Designing a minibinder against an IPExxxVDY family protein

The target was an IPExxxVDY family protein from a Crocinitomicaceae bacterium.

Target sequence: MKYHLEEEYEYDFELFGISTHEKDYRLCWAINNSLKISLERTSEDVELIFPHQKEKYGKFPVFKFEQNEGLDVYYLVGNKWENSQLIEEQKHVDFFLMIQSNHETKNKIILSKLKEIPFVLSAYEINVKELKSKENLIF

Starting binder sequence: MSIRRRREDYERMSPRELYEAYDEALNEVLQMYLEGEFDNFKVEEYIEQMLEILEALGMEDAVERVRNSKSKEELLAVLNEIADRIRERLRQ

The two are predicted to dock like this:
């Protein structure tokens, strides 16, 4: 059985955390301009119910862009909604940028471009496999 | 009455409060654009709010740039550049 192989395929993407005081559509516009991509708001947000927290609810915006027949997929995902976080162990992250590609992702270039956005306070790479809540990043 | 009260409210707001109002309106316009639901009527209302904010900030050159924009894409780029200008002003 190849259970570990399936897990690696599910989490075979690059993940960047972004901190900013600006709103999701502002950041989305800036990322599109910086990376020369076309993220668009998806028709449905990621919705979570946290049953052990008095049925706490979270609704997180998702922006998506596909190219090369879906072989390259970009997501921009909000981490915060009211008192909820999509990934609770990353409380200081406001948005995640996720990049899934068959080709080598140039992470240092991506980080450099994110940090050049005037209102981005910080950006850094995140090891997805070490996240406890990583299942929340599977759409 | 509500239009007159809105303009008077902006004139009493700090530059930081004005930036926050501008950014909120800009986010609504960007939301409509990025969702493919660009409602010209609602966009015009948000643009008017942003122009009033820019006037309260004394940024007549920015007002002119917004009014002279020739396409949706040019308008949005100009509005985002102006947001960056306001934010940079607040840091100094």

All structures and binding effects described here were computed, not observed in an experiment.

The first variant carried D84P. In helix 5 of the binder, D84 formed a salt bridge with the target's R26. The bottom line on D84P was far poorer predicted binding than for the starting design. The variant could not be placed on the target with confidence, so its contacts were unknown. Proline has no charge to offer arginine, and it lacks the backbone NH that a helix needs for its hydrogen bonds, so it may have distorted helix 5. The starting design was retained.

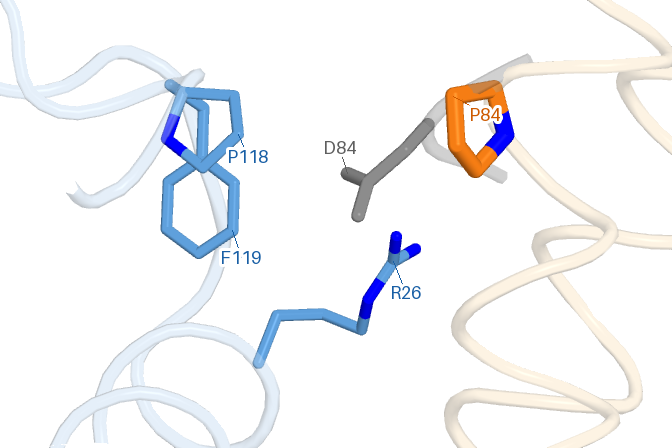
The D84P mutation beside target R26, P118 and F119, with the old side chain in gray, the new one in orange and target residues in blue. Only one of the repeated predictions is pictured each time, with dashes for its possible hydrogen bonds; the discussion ignores those that don't recur across predictions.

The mutation L34P fell in binder helix 2. L34 rested against the target's Y25 and C28, and its backbone was hydrogen-bonded to the backbone of target R41. What this variant did to predicted binding, relative to the starting design, was reduce it. Again no reliable model of the complex emerged. Proline restricts the shape of the main chain, a likely problem where the main chain itself meets the target. The mutation was dropped.

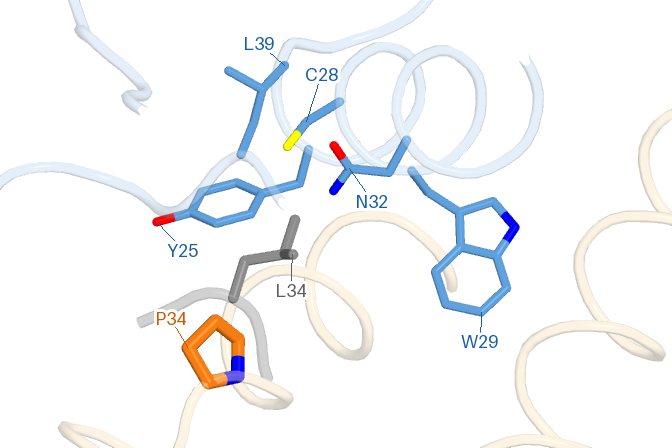
The L34P mutation with target Y25, C28, W29, N32 and L39.

Next came L30Y, also in helix 2, where the leucine lay against the target's Y25, R26 and W29. Should the binder carry L30Y, the prediction ran, its affinity would fall steeply. Where this variant would sit on the target was uncertain. Tyrosine is longer and more rigid than leucine, and a plausible reading was that it could not fit among these large target side chains. Leucine stayed.

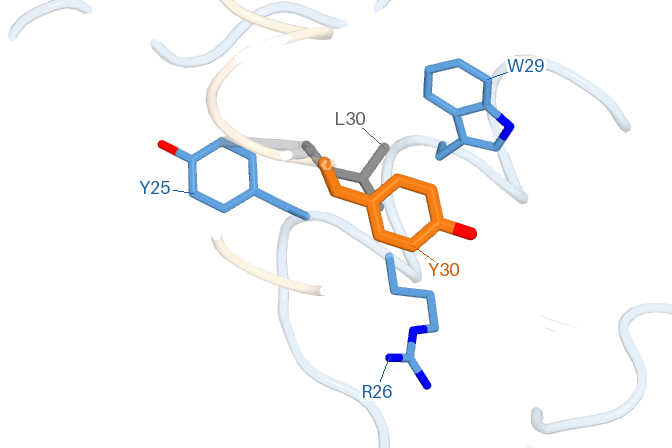
The L30Y mutation with target Y25, R26 and W29.

D84N replaced the binder aspartate that paired with target R26 by its neutral amide counterpart. When D84N was introduced, the modelled complex was about as tight as before. N84 hydrogen-bonded to R26 and touched target P118, while the binder's R87 no longer lay close to the like charge of R26. These changes may have offset the lost salt bridge. The result also suggested that the trouble with proline had been more than a missing charge. The starting design remained the best so far.

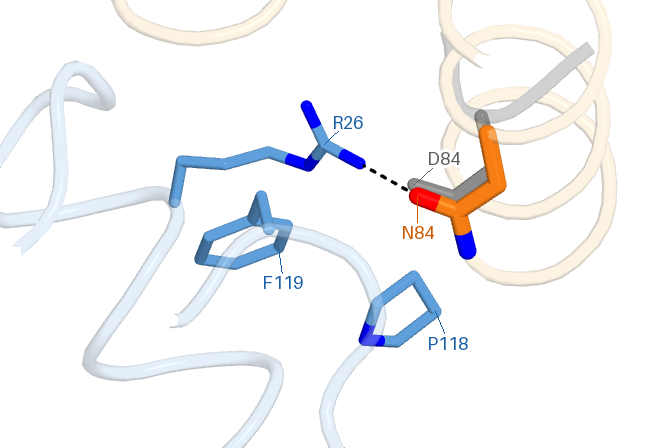
The D84N mutation with target R26, P118 and F119.

The following variant carried N27Y in helix 2. The binder's N27 touched target K23 and Y25 and made a hydrogen bond to the backbone of Y25. For N27Y, the bottom line was greatly improved predicted binding. Y27 still lay against K23 and Y25, but its hydrogen bond went to target D24. A tyrosine ring offers a broad face to a neighbouring ring and to the hydrocarbon part of a lysine, while its hydroxyl can reach a polar partner. That combination probably suited this patch better than a small amide did. This variant became the best design so far.

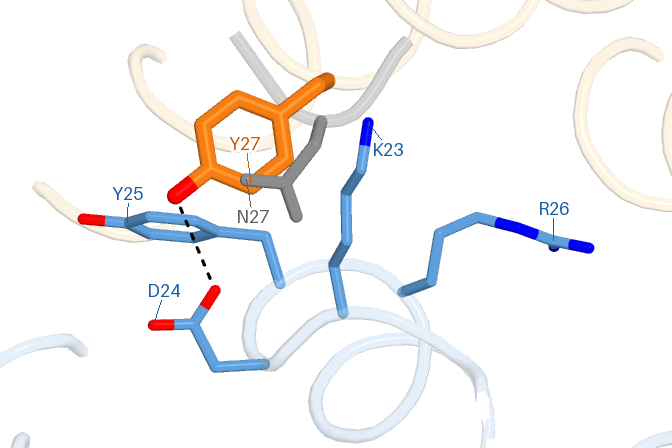
The N27Y mutation with target K23, D24, Y25 and R26.

On that background, A83Y enlarged a helix 5 residue of the binder that only grazed target R26. Relative to the best design so far, what the variant did to computed binding was weaken it. Y83 made a hydrogen bond to target E22 and leaned on R26, but other contacts disappeared. The binder's Y19 lost its own hydrogen bond to E22, its L26 lost contact with R26, and its D84 lost a contact it had by then acquired with target P118. The new ring seemed to compete for partners that were already engaged, so alanine was kept.

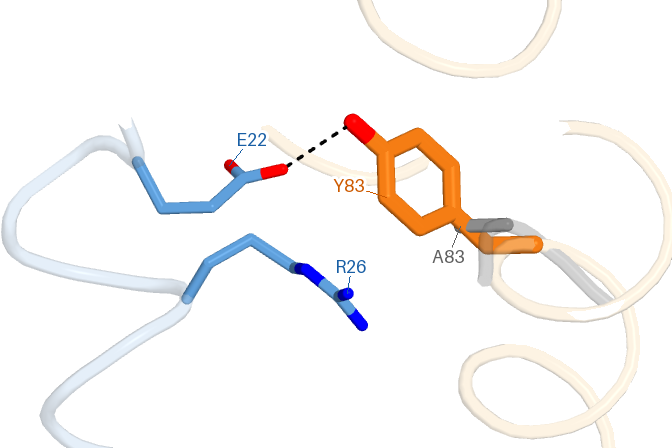
The A83Y mutation with target E22 and R26.

F38W altered a loop of the binder, where F38 had no lasting contact with the target. With W38 in the binder, affinity was predicted to rise. The tryptophan made no lasting contact either, so the interface did not explain the gain. A larger ring might have steadied the loop or the neighbouring helix 2, but that was conjecture. F38W joined N27Y in the best design so far.

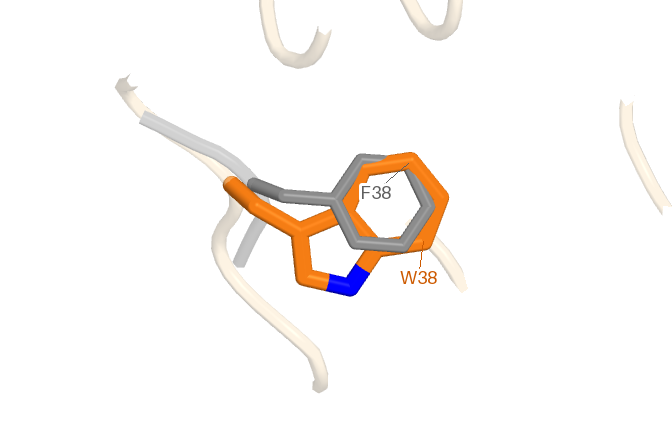
The F38W mutation, with no target residue near enough to be drawn.

N80D put a negative charge in helix 5, where the binder's N80 hydrogen-bonded to target R26 and lay against target W29. Once N80D was introduced, the predicted complex was weaker. D80 formed a salt bridge with R26 and kept the contact with W29, which on paper looked like an improvement. However, a carboxylate is costly to remove from water, especially beside a large nonpolar ring, and R26 already had acidic partners in the binder's D23 and D84. Another charge may have cost more than it returned. Asparagine was retained.

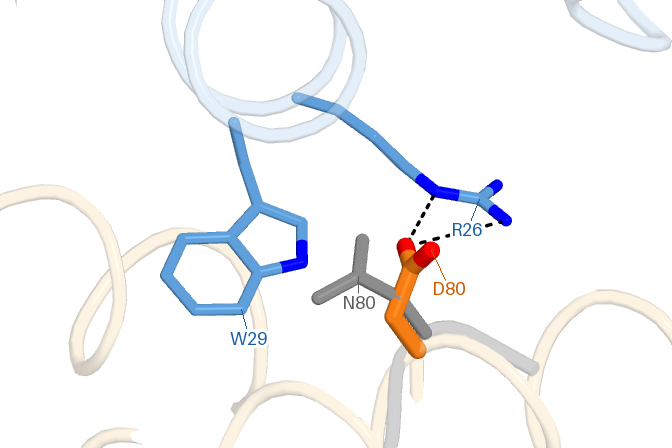
The N80D mutation with target R26 and W29.

L30F returned to the binder leucine that touched target Y25, R26 and W29. The bottom line here was much poorer predicted binding. As with tyrosine, no dependable arrangement of the complex was found. Since phenylalanine has no hydroxyl, that group could not be the common cause, and the bulk and flat shape of the ring were the likelier obstacle. The mutation was discarded.

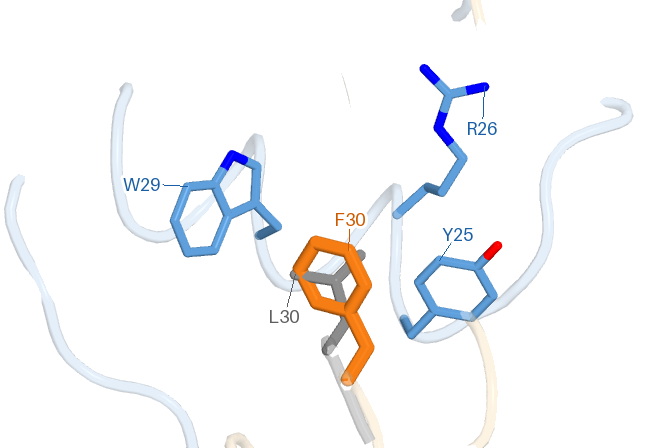
The L30F mutation with target Y25, R26 and W29.

L30I exchanged the same leucine, nestled against target Y25, R26 and W29, for its isomer. What this did to modelled binding, compared with the best design so far, was reduce it sharply. I30 touched Y25 and R26 but no longer W29. Farther along helix 2, the binder's L34 lost its backbone hydrogen bond to target R41, and its E35 lost both its salt bridge and its packing with R41. Isoleucine branches closer to the backbone than leucine, and this difference in shape may have shifted how the helix sat on the target. Matching size and hydrophobicity was evidently not enough, and L30 stayed.

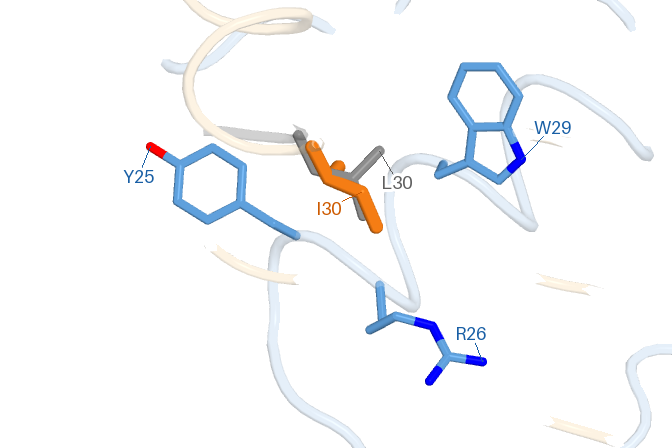
The L30I mutation with target Y25, R26 and W29.

Y27W changed the binder tyrosine that rested on target K23 and Y25 and hydrogen-bonded to target D24. Were the binder to carry Y27W, its affinity was expected to drop a long way. Yet W27 touched the same residues and also made a hydrogen bond to D24, so the contacts did not account for the loss. The wider indole, with its donor in a different place, may have reached those partners only with strain. Tyrosine was kept.

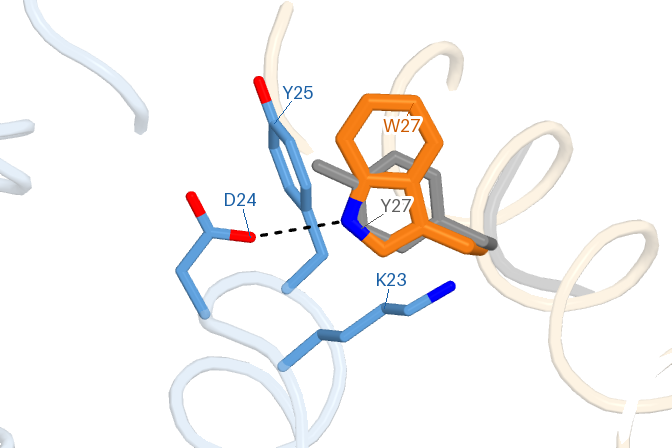
The Y27W mutation with target K23, D24 and Y25.

Y33F removed the hydroxyl from a helix 2 tyrosine of the binder that lay against target W29. With Y33F introduced, the computed complex was looser. F33 still met W29, and the tyrosine had shown no hydrogen bond to the target, which left the result without an explanation in the contacts. The hydroxyl may have helped by facing water or by supporting the binder's own fold. Y33 remained in place.

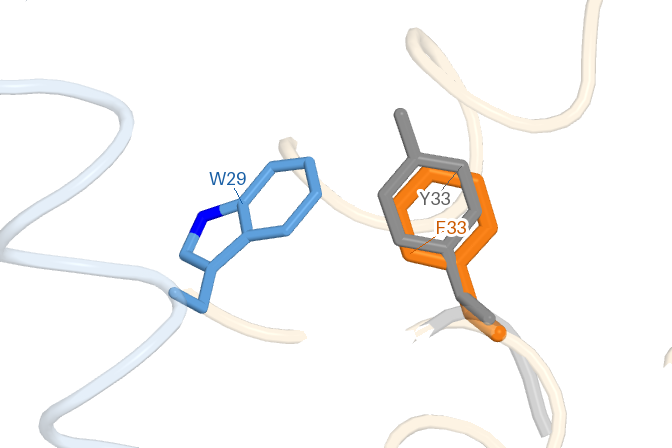
The Y33F mutation with target W29.

L34A shortened the binder side chain that touched target Y25 and C28, at the position whose backbone bonded to target R41. The bottom line on L34A was that predicted binding was essentially unaffected. A34 gave up C28 but kept both the contact with Y25 and the backbone hydrogen bond. Alanine is comfortable in a helix, so taken together with the proline variant, this suggested that backbone geometry mattered more here than side-chain size. With no clear gain, the best design so far kept its leucine.

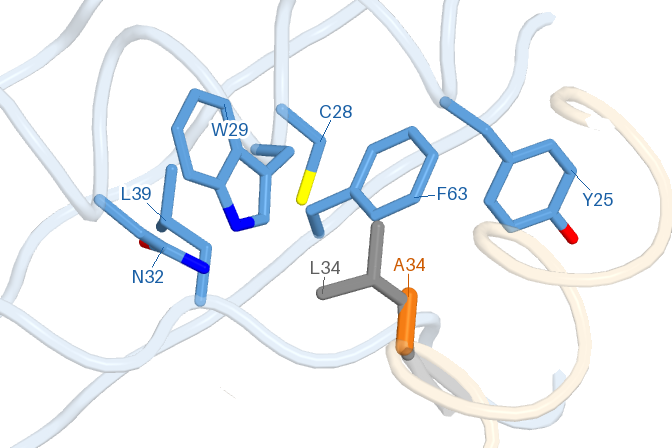
The L34A mutation with target Y25, C28, W29, N32, L39 and F63.

Y27Q put a flexible amide in place of the binder ring that contacted target K23 and Y25 and hydrogen-bonded to target D24. Relative to the best design so far, this variant reduced predicted binding. Q27 touched only K23, having lost both Y25 and the bond to D24. Like the original asparagine, glutamine probably offered too little flat surface for this patch. It was not carried forward.

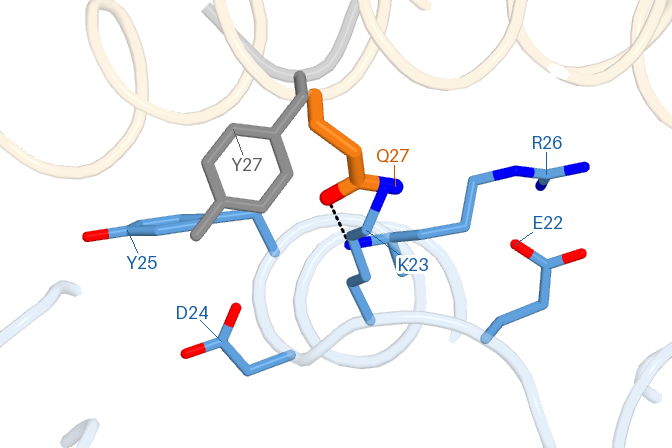
The Y27Q mutation with target E22, K23, D24, Y25 and R26.

Y27H placed a smaller ring at the same binder position, where tyrosine engaged target K23, D24 and Y25. If the binder carried H27, its affinity was predicted to fall. Histidine preserved the contacts with K23 and Y25 but made no hydrogen bond to D24, perhaps because it was too short. Tryptophan had made that bond and fared worse still, so the bond alone could not explain the series. Tyrosine appeared to combine the most suitable ring size and reach, and it stayed.

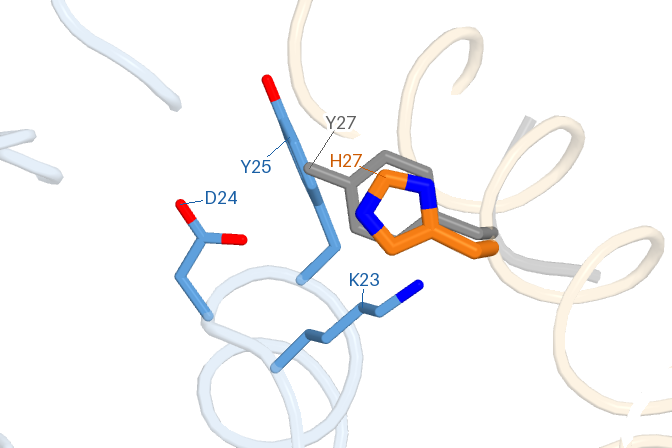
The Y27H mutation with target K23, D24 and Y25.

Q31K added a positive charge to helix 2, where the binder's Q31 lay against target Y25. When Q31K was introduced, the modelled complex was tighter. K31 also lay against Y25 and gained no new partner, so the contacts alone did not reveal why. Lysine can lay its hydrocarbon chain along an aromatic ring, and its charge can interact favorably with the ring face, either of which might have helped. Q31K was added to N27Y and F38W to give a new best design so far.

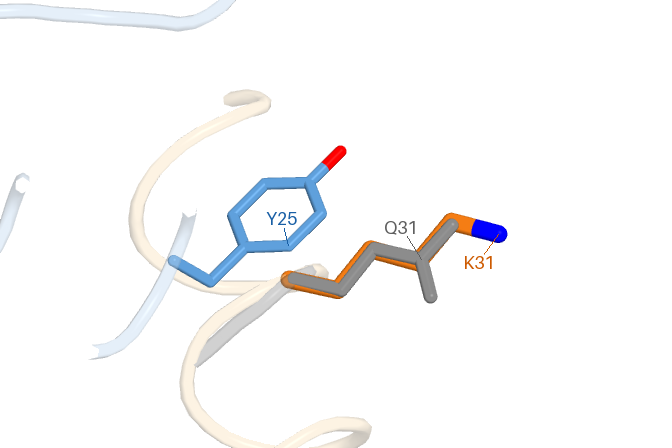
The Q31K mutation with target Y25.

L30V placed a smaller hydrophobic residue at the binder position that touched target Y25, R26 and W29. The bottom line for L30V was a large loss of predicted binding. V30 reached only Y25. Valine branches near the backbone, as isoleucine does, and is shorter still. With the aromatic variants also faring badly, the likely lesson was that this site needed the particular length and branching of leucine, which was retained.

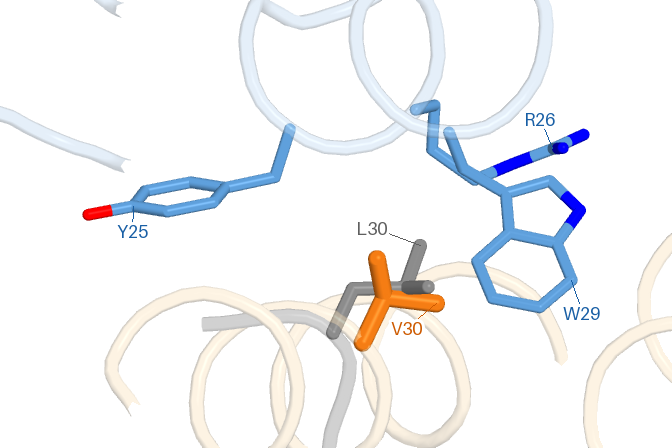
The L30V mutation with target Y25, R26 and W29.

D84N was then tested on the updated background, in which the binder's D84 formed a salt bridge with target R26 and touched target P118. What it did to predicted binding, relative to the best design so far, was essentially nothing. N84 hydrogen-bonded to R26 and kept the contact with P118. As before, a neutral polar group seemed to serve about as well as a charged one, and aspartate was left in place.

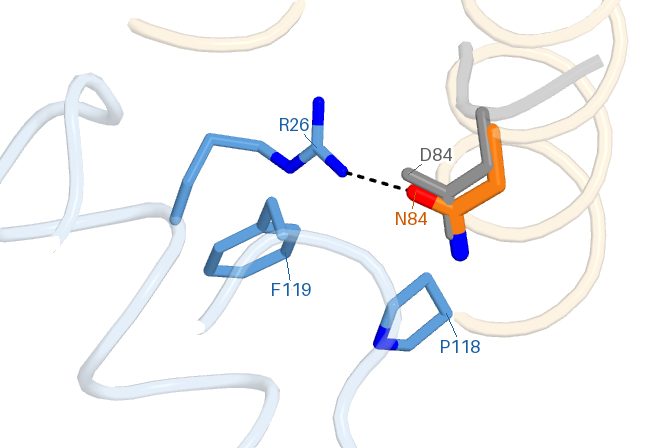
The D84N mutation with target R26, P118 and F119.

The best design overall carried N27Y, F38W and Q31K. It was predicted to bind far better than the starting design, and its interface was modelled with confidence. In this final model the binder's Y27 still lay against target K23 and Y25, but the hydrogen bond to D24 was absent, a further reason not to credit that bond alone.

Final binder sequence: MSIRRRREDYERMSPRELYEAYDEALYEVLKMYLEGEWDNFKVEEYIEQMLEILEALGMEDAVERVRNSKSKEELLAVLNEIADRIRERLRQ

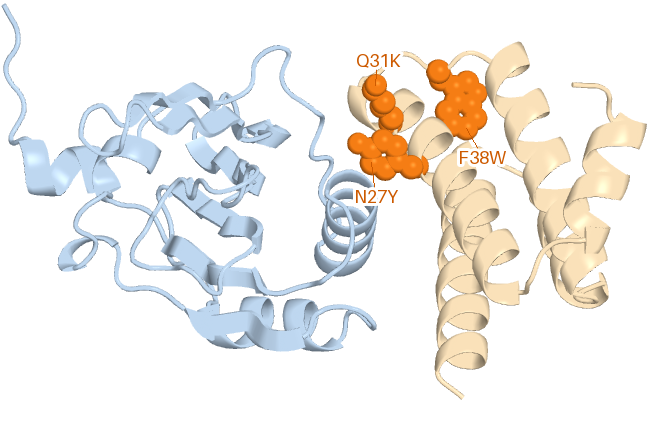
The final complex, with the target in pale blue, the binder in pale orange and the side chains that differ from the start as orange spheres.

Overall, the predictions favored a binder that covered the target's Y25, R26 and W29 with well-fitted side chains from helices 2 and 5. Binder position 30 needed leucine, which touched all of them. Around target Y25, the preferred binder residues were tyrosine at 27 and lysine at 31, and against W29, tyrosine at 33 did better than phenylalanine. At target R26, the predictions favored neutral asparagine at binder position 80 and accepted either aspartate or asparagine at 84. Position 34 took leucine or alanine, both of which kept the backbone bond to target R41. Away from the interface, tryptophan was preferred at 38, for reasons that remained unclear. The binder's D23, L26, E35 and L76 also met the target, but they were never varied, so their needs were unknown.

The predictions argued against proline at binder positions 34 and 84, aromatic rings or early-branching side chains at 30, tryptophan or smaller polar residues at 27, a bulky tyrosine at 83 and an added negative charge at 80. On this target they favored a close fit of shape over simply adding bulk or salt bridges.